Biochemist: The target is a plasmid stabilization protein from Nocardiopsis: MKRSITLDPRVREQLRALTPLVRVRAGDALLELAAADDPDELAIGHPEYPDDPYIRQLRGLGFVMTVLFYDHRVVALTVHTDG

The starting binder is this nanobody: QVQLQESGGGLVQPGGSLRLSCAASGDISNIFAMGWYRQSPGKQRELVATISSNGRTIHVYSVKGRFTISRENAKNAWYLQMNSLKPEDTGVYYCHALDLLMPDSWGQGTQVTVSS

This is the structural model for those sequences.
Amino acid sequence: MKRSITLDPRVREQLRALTPLVRVRAGDALLELAAADDPDELAIGHPEYPDDPYIRQLRGLGFVMTVLFYDHRVVALTVHTDG
Amino acid sequence: QVQLQESGGGLVQPGGSLRLSCAASGDISNIFAMGWYRQSPGKQRELVATISSNGRTIHVYSVKGRFTISRENAKNAWYLQMNSLKPEDTGVYYCHALDLLMPDSWGQGTQVTVSS
């Protein structure tokens, strides 16, 4: 089942700190993750929380994002530059 | 901030069709994605379909092949064509605009009732 996306205000501040190009890439990656039938191809288990079934790391060119991945919702928790 | 106004809801028999419209006003240049959500009584609001600024569409499994989201740039409008309607499609349908930097925008909703 496809999923809704939630961005809380703190993530929006972090997105504002990215360049416009990197911000769009991050948004596109969230849409792809929310639509994915198999999210494991797009977002791996978070290296700091390897046993948590919900916390995942979503990476793209210029960013790394921590998300909570549920059956019906993807919640963006943080986003930072990859570097 | 974007203002959204839905239209096109109504009462329809099973198997019928409706076309929902969402008109956007204000600065739409920063809208990242538009979506249609629905809410049945006693349930959480759920995604039905979304279209990104680059034209990519996503439909949830329960409506795939029956509903189509589309965009008309000249009118700043988005549409949900709903075919083969079923009683379980009954609910309030909301238009939603995702802006990556500003809070989301929601319409006030339009009622769709599928009943004999």

Where do they meet?

Structural biologist: Every structure and outcome here is computed, not measured. Numbering is sequential, without an antibody scheme. The binder's CDR3 loop lies against target Arg12, Leu15, Arg16 and Arg23, while CDR1 and CDR2 converge on target Leu31.

Biochemist: Is the interaction likely to be reinforced by F32Y?

Structural biologist: No, likely undermined. In CDR1, binder Phe32 rests against target Val24, Gly27, Asp28 and Leu31. Tyrosine yields no reliable pose; perhaps its hydroxyl is costly to bury on this mostly nonpolar patch.

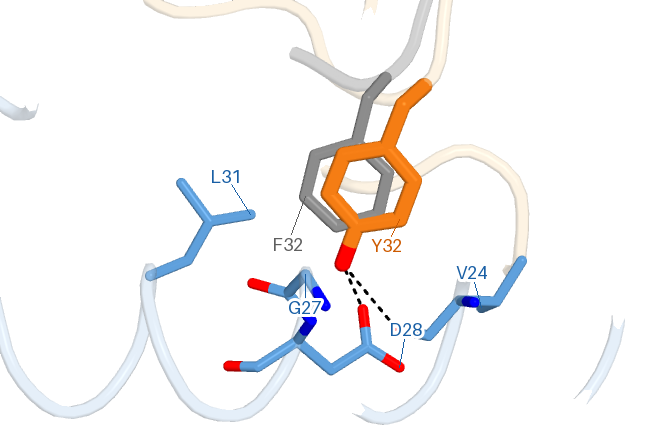
F32Y, with the old side chain gray, the new one orange, and target Val24, Gly27, Asp28 and Leu31 blue. These views use one predicted model apiece and draw its polar contacts as dashes; the text goes by what most predictions agree on, which may be fewer bonds.

Biochemist: Can L98I, in CDR3, be regarded as beneficial?

Structural biologist: No, it is predicted to be detrimental. Binder Leu98 only grazes target Leu7 and Arg12, yet the isoleucine variant cannot be placed confidently. Such light contacts don't explain the loss.

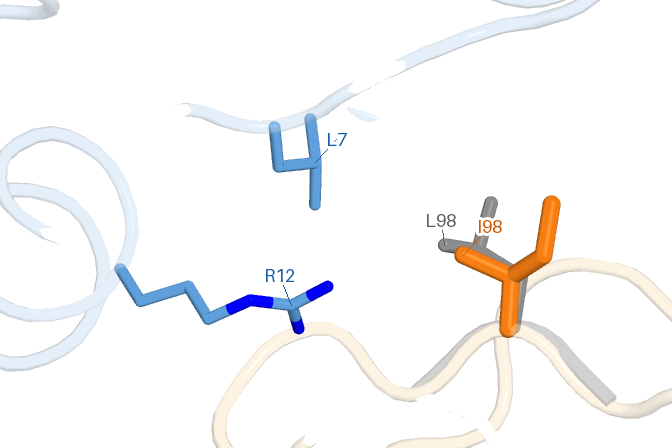
L98I beside target Leu7 and Arg12.

Biochemist: Is I58Y expected to bind less well than the start?

Structural biologist: No, far better binding is predicted, making this the incumbent, our best so far. In CDR2, binder Ile58 touches target Leu31; with tyrosine the pose shifts, and the ring meets target Met1 and Lys2. Binder Phe32 gains target Leu7 but loses Asp28, among other rearrangements, so the benefit may extend beyond the ring.

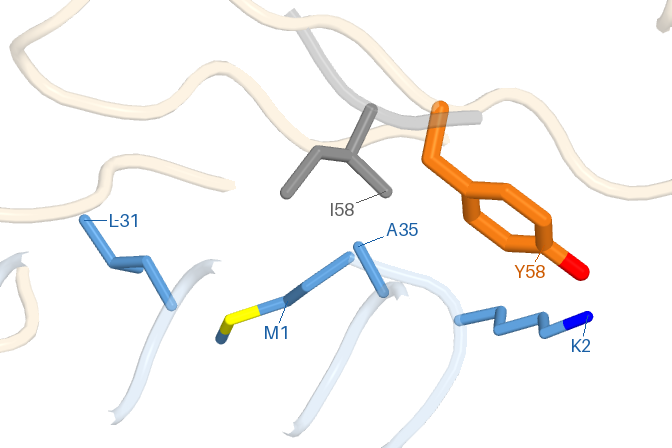
I58Y with target Met1, Lys2, Leu31 and Ala35.

Biochemist: Is Y58S likely to reinforce that interaction?

Structural biologist: No, it likely undermines it. Serine keeps target Lys2 but loses Met1, suggesting that a hydroxyl cannot substitute for the ring's reach.

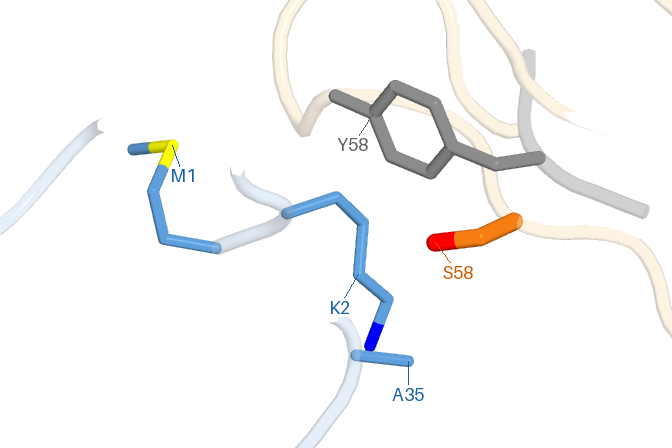
Y58S near target Met1, Lys2 and Ala35.

Biochemist: Can Y58G be considered helpful?

Structural biologist: No, it is modelled as harmful. Glycine loses target Lys2 and scarcely reaches Met1, again suggesting that side-chain surface matters here.

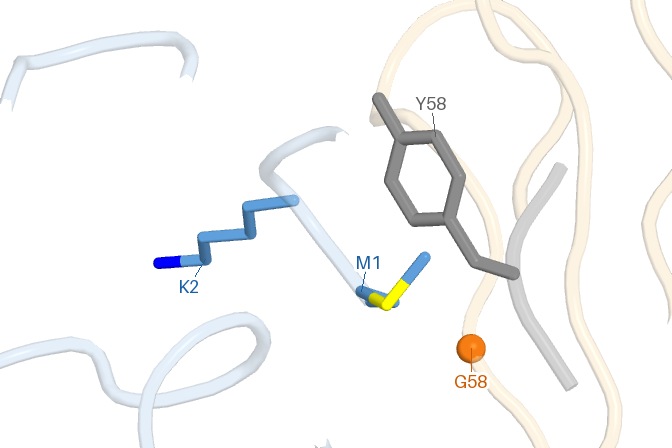
Y58G beside target Met1 and Lys2.

Biochemist: Would one expect S52Y to bind less well than the incumbent?

Structural biologist: No, better binding is expected, and it is carried forward with I58Y. In CDR2, binder Ser52 touches only target Leu31. Tyrosine adds target Met1 and Ile5 and hydrogen-bonds to the Ile5 backbone, apparently using both ring and hydroxyl. Some contacts elsewhere go, but binder Thr57 gains a backbone-to-backbone hydrogen bond with target Met1.

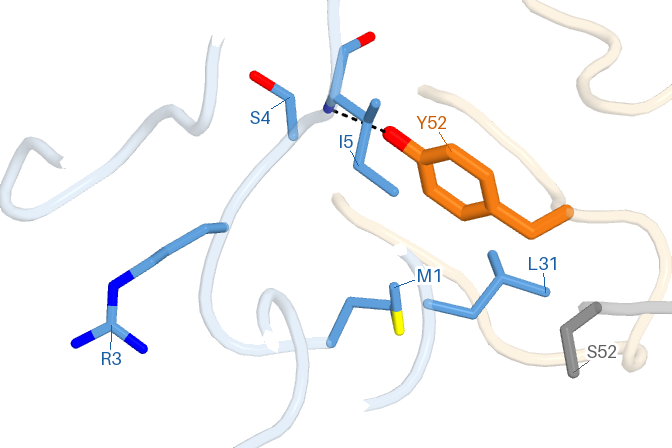
S52Y with target Met1, Ile5 and Leu31.

Biochemist: Is Y52L/Y58I/L101I likely to strengthen the interaction?

Structural biologist: No, it likely weakens it greatly, and no dependable pose emerges. Both binder tyrosines facing the target's N-terminal segment disappear, while binder Leu101, against target Arg16 and Arg23, changes shape. Their effects cannot be separated here.

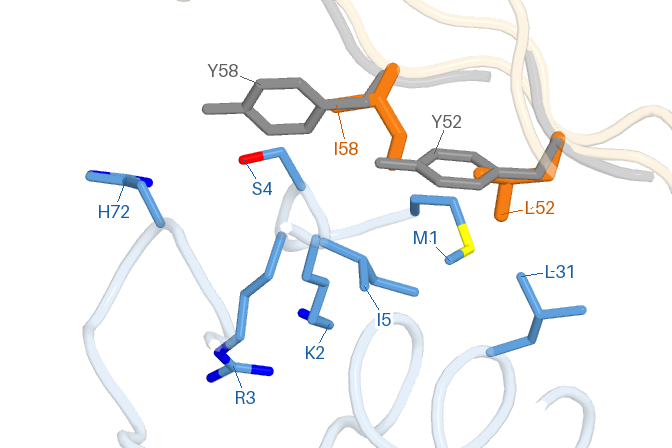
Y58I and Y52L overlaid on the incumbent's pose, near target Met1 through Ile5.

Biochemist: Can Y52L alone be regarded as beneficial?

Structural biologist: No, it is predicted to be highly detrimental, with the pose again uncertain. Leucine is hydrophobic, but it cannot supply tyrosine's hydrogen bond to target Ile5 and probably cannot span target Met1 and Leu31.

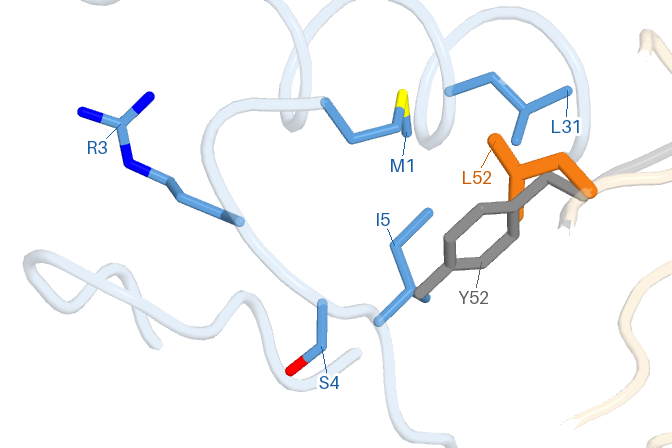
Y52L overlaid on the incumbent's pose, near target Met1, Ile5 and Leu31.

Biochemist: Is L100N expected to bind less well?

Structural biologist: Yes, it is predicted to bind far less well. In CDR3, binder Leu100 nestles against target Leu15 and Arg23. Asparagine merely brushes target Leu7, Arg12 and Leu15; its polar amide presumably suits this greasy spot poorly.

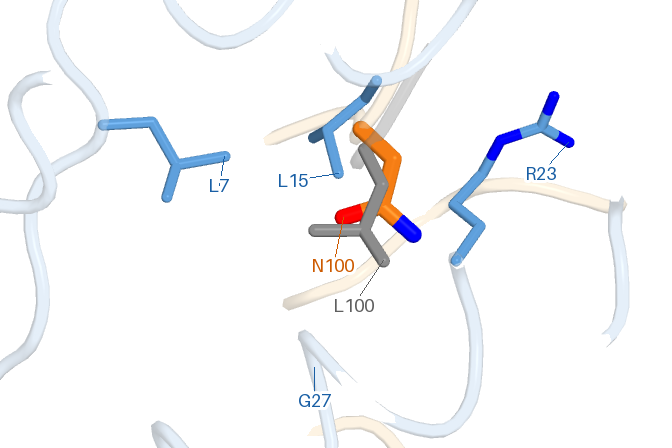
L100N among target Leu7, Leu15, Arg23 and Gly27.

Biochemist: Is the interaction likely to be reinforced by Y52F/R56W/M102W?

Structural biologist: No, likely severely undermined. Binder Phe52 keeps only target Leu31, losing Met1 and Ile5, hydrogen bond included. Binder position 56 trades target Met1 for Leu31, Glu32 and Ala35, while position 102 retains its backbone bond to target Arg12. The missing hydroxyl is a plausible cause, though not isolated.

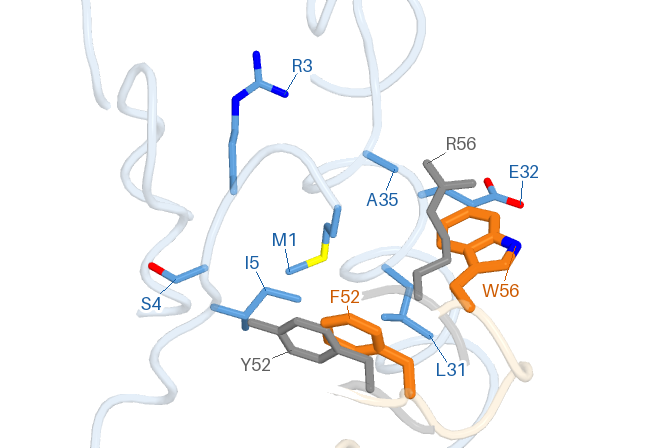
Y52F and R56W with target Met1, Ile5, Leu31, Glu32 and Ala35.

Biochemist: Can F32W/Y58I/L98W be counted as beneficial?

Structural biologist: No, it is computed to be very harmful, with no trustworthy pose. In the incumbent, binder Phe32 meets target Ile5, Gly27 and Leu31, and binder Leu98 meets target Leu7. Tryptophans may crowd these spots, but the variant also loses binder Tyr58, which now lines target Met1 through Ser4.

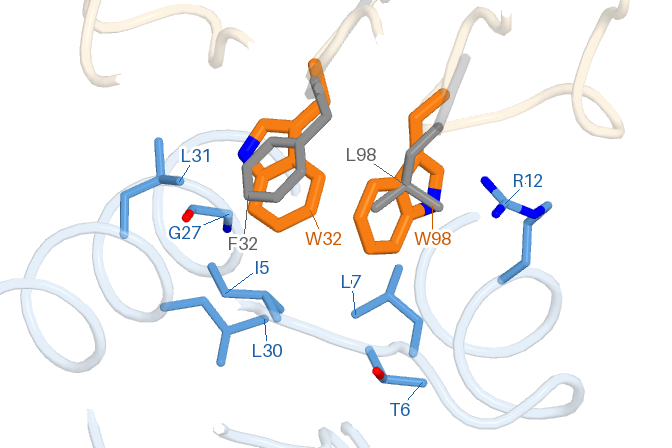
F32W and L98W near target Ile5, Leu7, Gly27 and Leu31.

Biochemist: Would one expect L100M to bind less well?

Structural biologist: No, comparable binding is expected, so the incumbent stays. Methionine keeps target Leu15 while losing Arg23, and seems to preserve the nonpolar character that asparagine lacks.

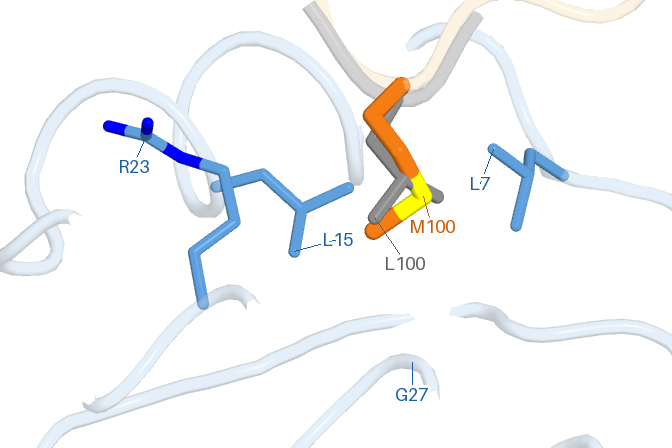
L100M among target Leu7, Leu15, Arg23 and Gly27.

Biochemist: Is R56H/Y58D/M102G likely to reinforce binding?

Structural biologist: No, it likely undermines it badly, leaving the pose unresolved. Binder Arg56 and Tyr58 both cover target Met1, and aspartate may replace the ring poorly. Glycine could also loosen the binder backbone that bonds to target Arg12.

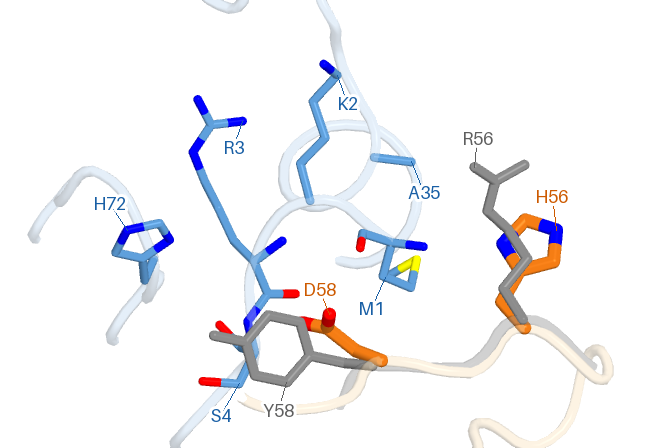
Y58D and R56H overlaid on the incumbent's pose, near target Met1 through Ser4.

Biochemist: Can N54L/T57Y/L101Y be regarded as beneficial?

Structural biologist: No, it is predicted to be strongly detrimental. Binder Asn54 touches target Leu31, while binder Thr57 and Leu101 make backbone hydrogen bonds to target Met1 and Arg16, respectively. Bulkier side chains might disturb these, but without a credible pose the cause stays open.

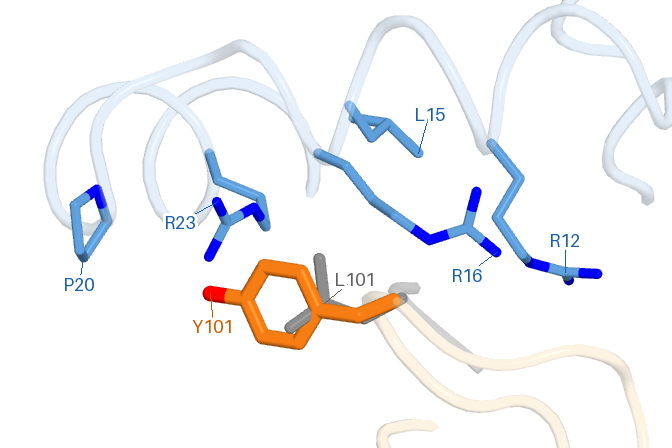
L101Y overlaid on the incumbent's pose, near target Leu15, Arg16 and Arg23.

Biochemist: Is N30Q/R56W/L100M expected to bind less well?

Structural biologist: No, better binding is predicted, and all three swaps enter the incumbent. Where binder Arg56 touches only target Met1, tryptophan's broad ring also reaches Leu31, Glu32 and Ala35. Binder Met100 holds target Leu15 and Arg23 as leucine does, and position 30, in CDR1, has no steady contact either way. Trp56 plausibly drives the gain, but no variant isolates it.

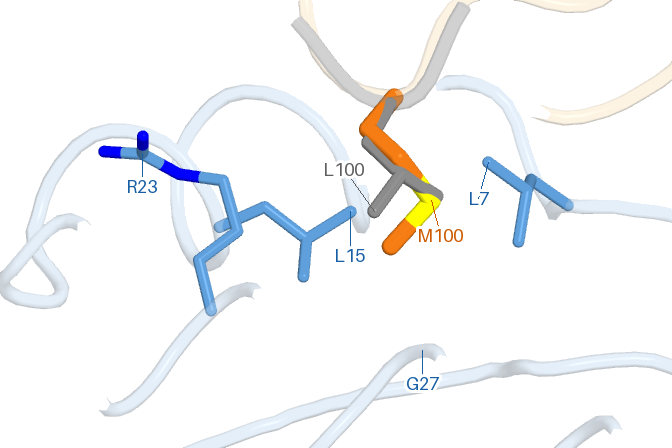
L100M beside target Leu7, Leu15, Arg23 and Gly27.

Biochemist: Is the interaction likely to be strengthened by N54S?

Structural biologist: No, likely much weakened. Binder Asn54 leans on target Leu31, which the shorter serine hardly reaches. Lost packing may contribute, though it doesn't fully explain so large a drop.

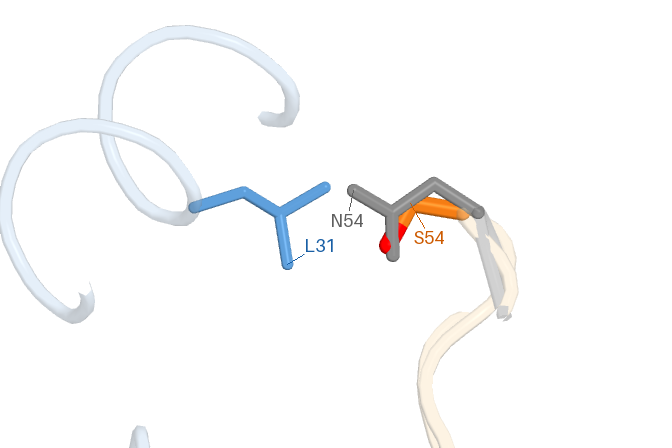
N54S beside target Leu31.

Biochemist: Can M102E be considered beneficial?

Structural biologist: No, it is predicted to be inconsequential and is not kept. The hydrogen bond to target Arg12 uses the binder's backbone and survives the swap. Glutamate gains no salt bridge despite the nearby positive charge.

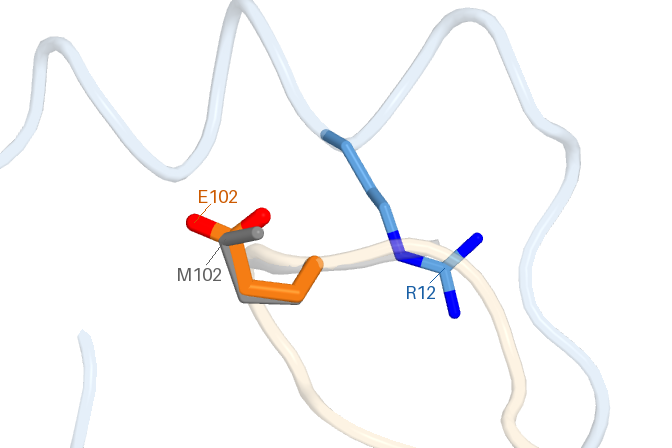
M102E beside target Arg12.

Biochemist: Would one expect Y58N to bind less well than the incumbent?

Structural biologist: Yes, its predicted binding is far weaker. Binder Tyr58 lies along target Met1, Lys2, Arg3 and Ser4, whereas asparagine retains only Met1. It is probably too small to cover that stretch.

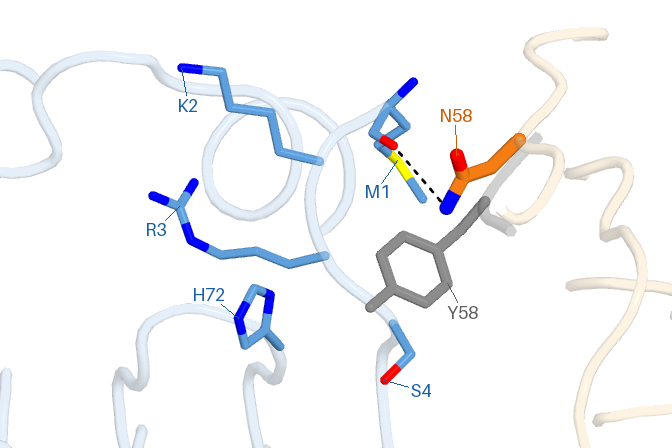
Y58N with target Met1 through Ser4 and His72.

Biochemist: Is W56V/Y58M/L101S likely to reinforce the interaction?

Structural biologist: No, it likely undermines it severely, and no convincing pose remains. The binder gives up two rings around target Met1 and a leucine against target Leu15, Arg16 and Arg23, so both ends of the interface may suffer.

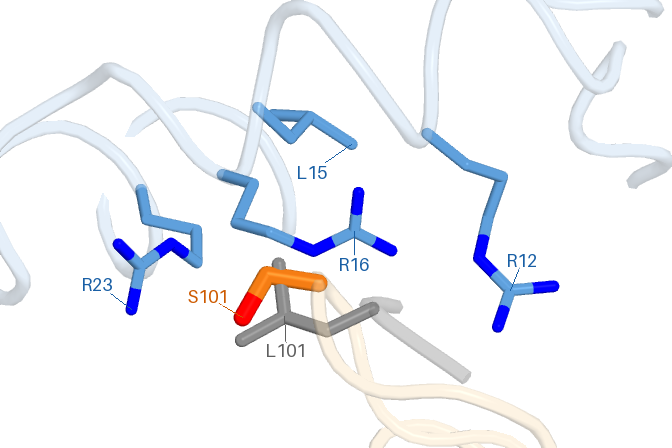
L101S near target Arg12, Leu15, Arg16 and Arg23.

Biochemist: Which design comes out best overall?

Structural biologist: The one carrying N30Q/S52Y/R56W/I58Y/L100M, with a confidently modelled interface and far better predicted binding than the start: QVQLQESGGGLVQPGGSLRLSCAASGDISQIFAMGWYRQSPGKQRELVATIYSNGWTYHVYSVKGRFTISRENAKNAWYLQMNSLKPEDTGVYYCHALDMLMPDSWGQGTQVTVSS

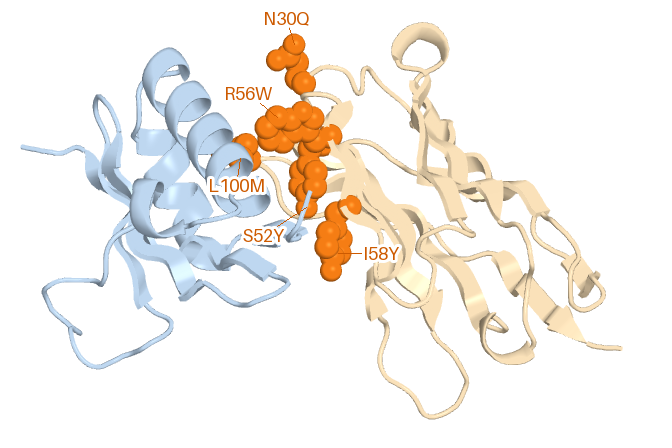
The final complex, with the target pale blue, the binder pale orange and side chains differing from the start as orange spheres.

Biochemist: What does this target want from a binder?

Structural biologist: The predictions favor an aromatic CDR2 covering the target's N-terminal segment and the helix bearing Leu31. That means binder Tyr52 with its hydrogen bond to target Ile5, binder Tyr58 along target Met1 through Ser4, and probably binder Trp56, supported by Asn54 and the Thr57 backbone.

Elsewhere on the binder, they favor keeping Phe32, Leu98 and Leu101, with leucine or methionine at 100 against target Leu15. Target Arg12 is held by a salt bridge from binder Asp104 and by the binder backbone at 99 and 102, where position 102 accepts glutamate too.

They disfavor smaller, nonaromatic residues at binder positions 52 and 58, serine at 54 and polar asparagine at 100. Even the conservative-looking F32Y and L98I are predicted to cost binding.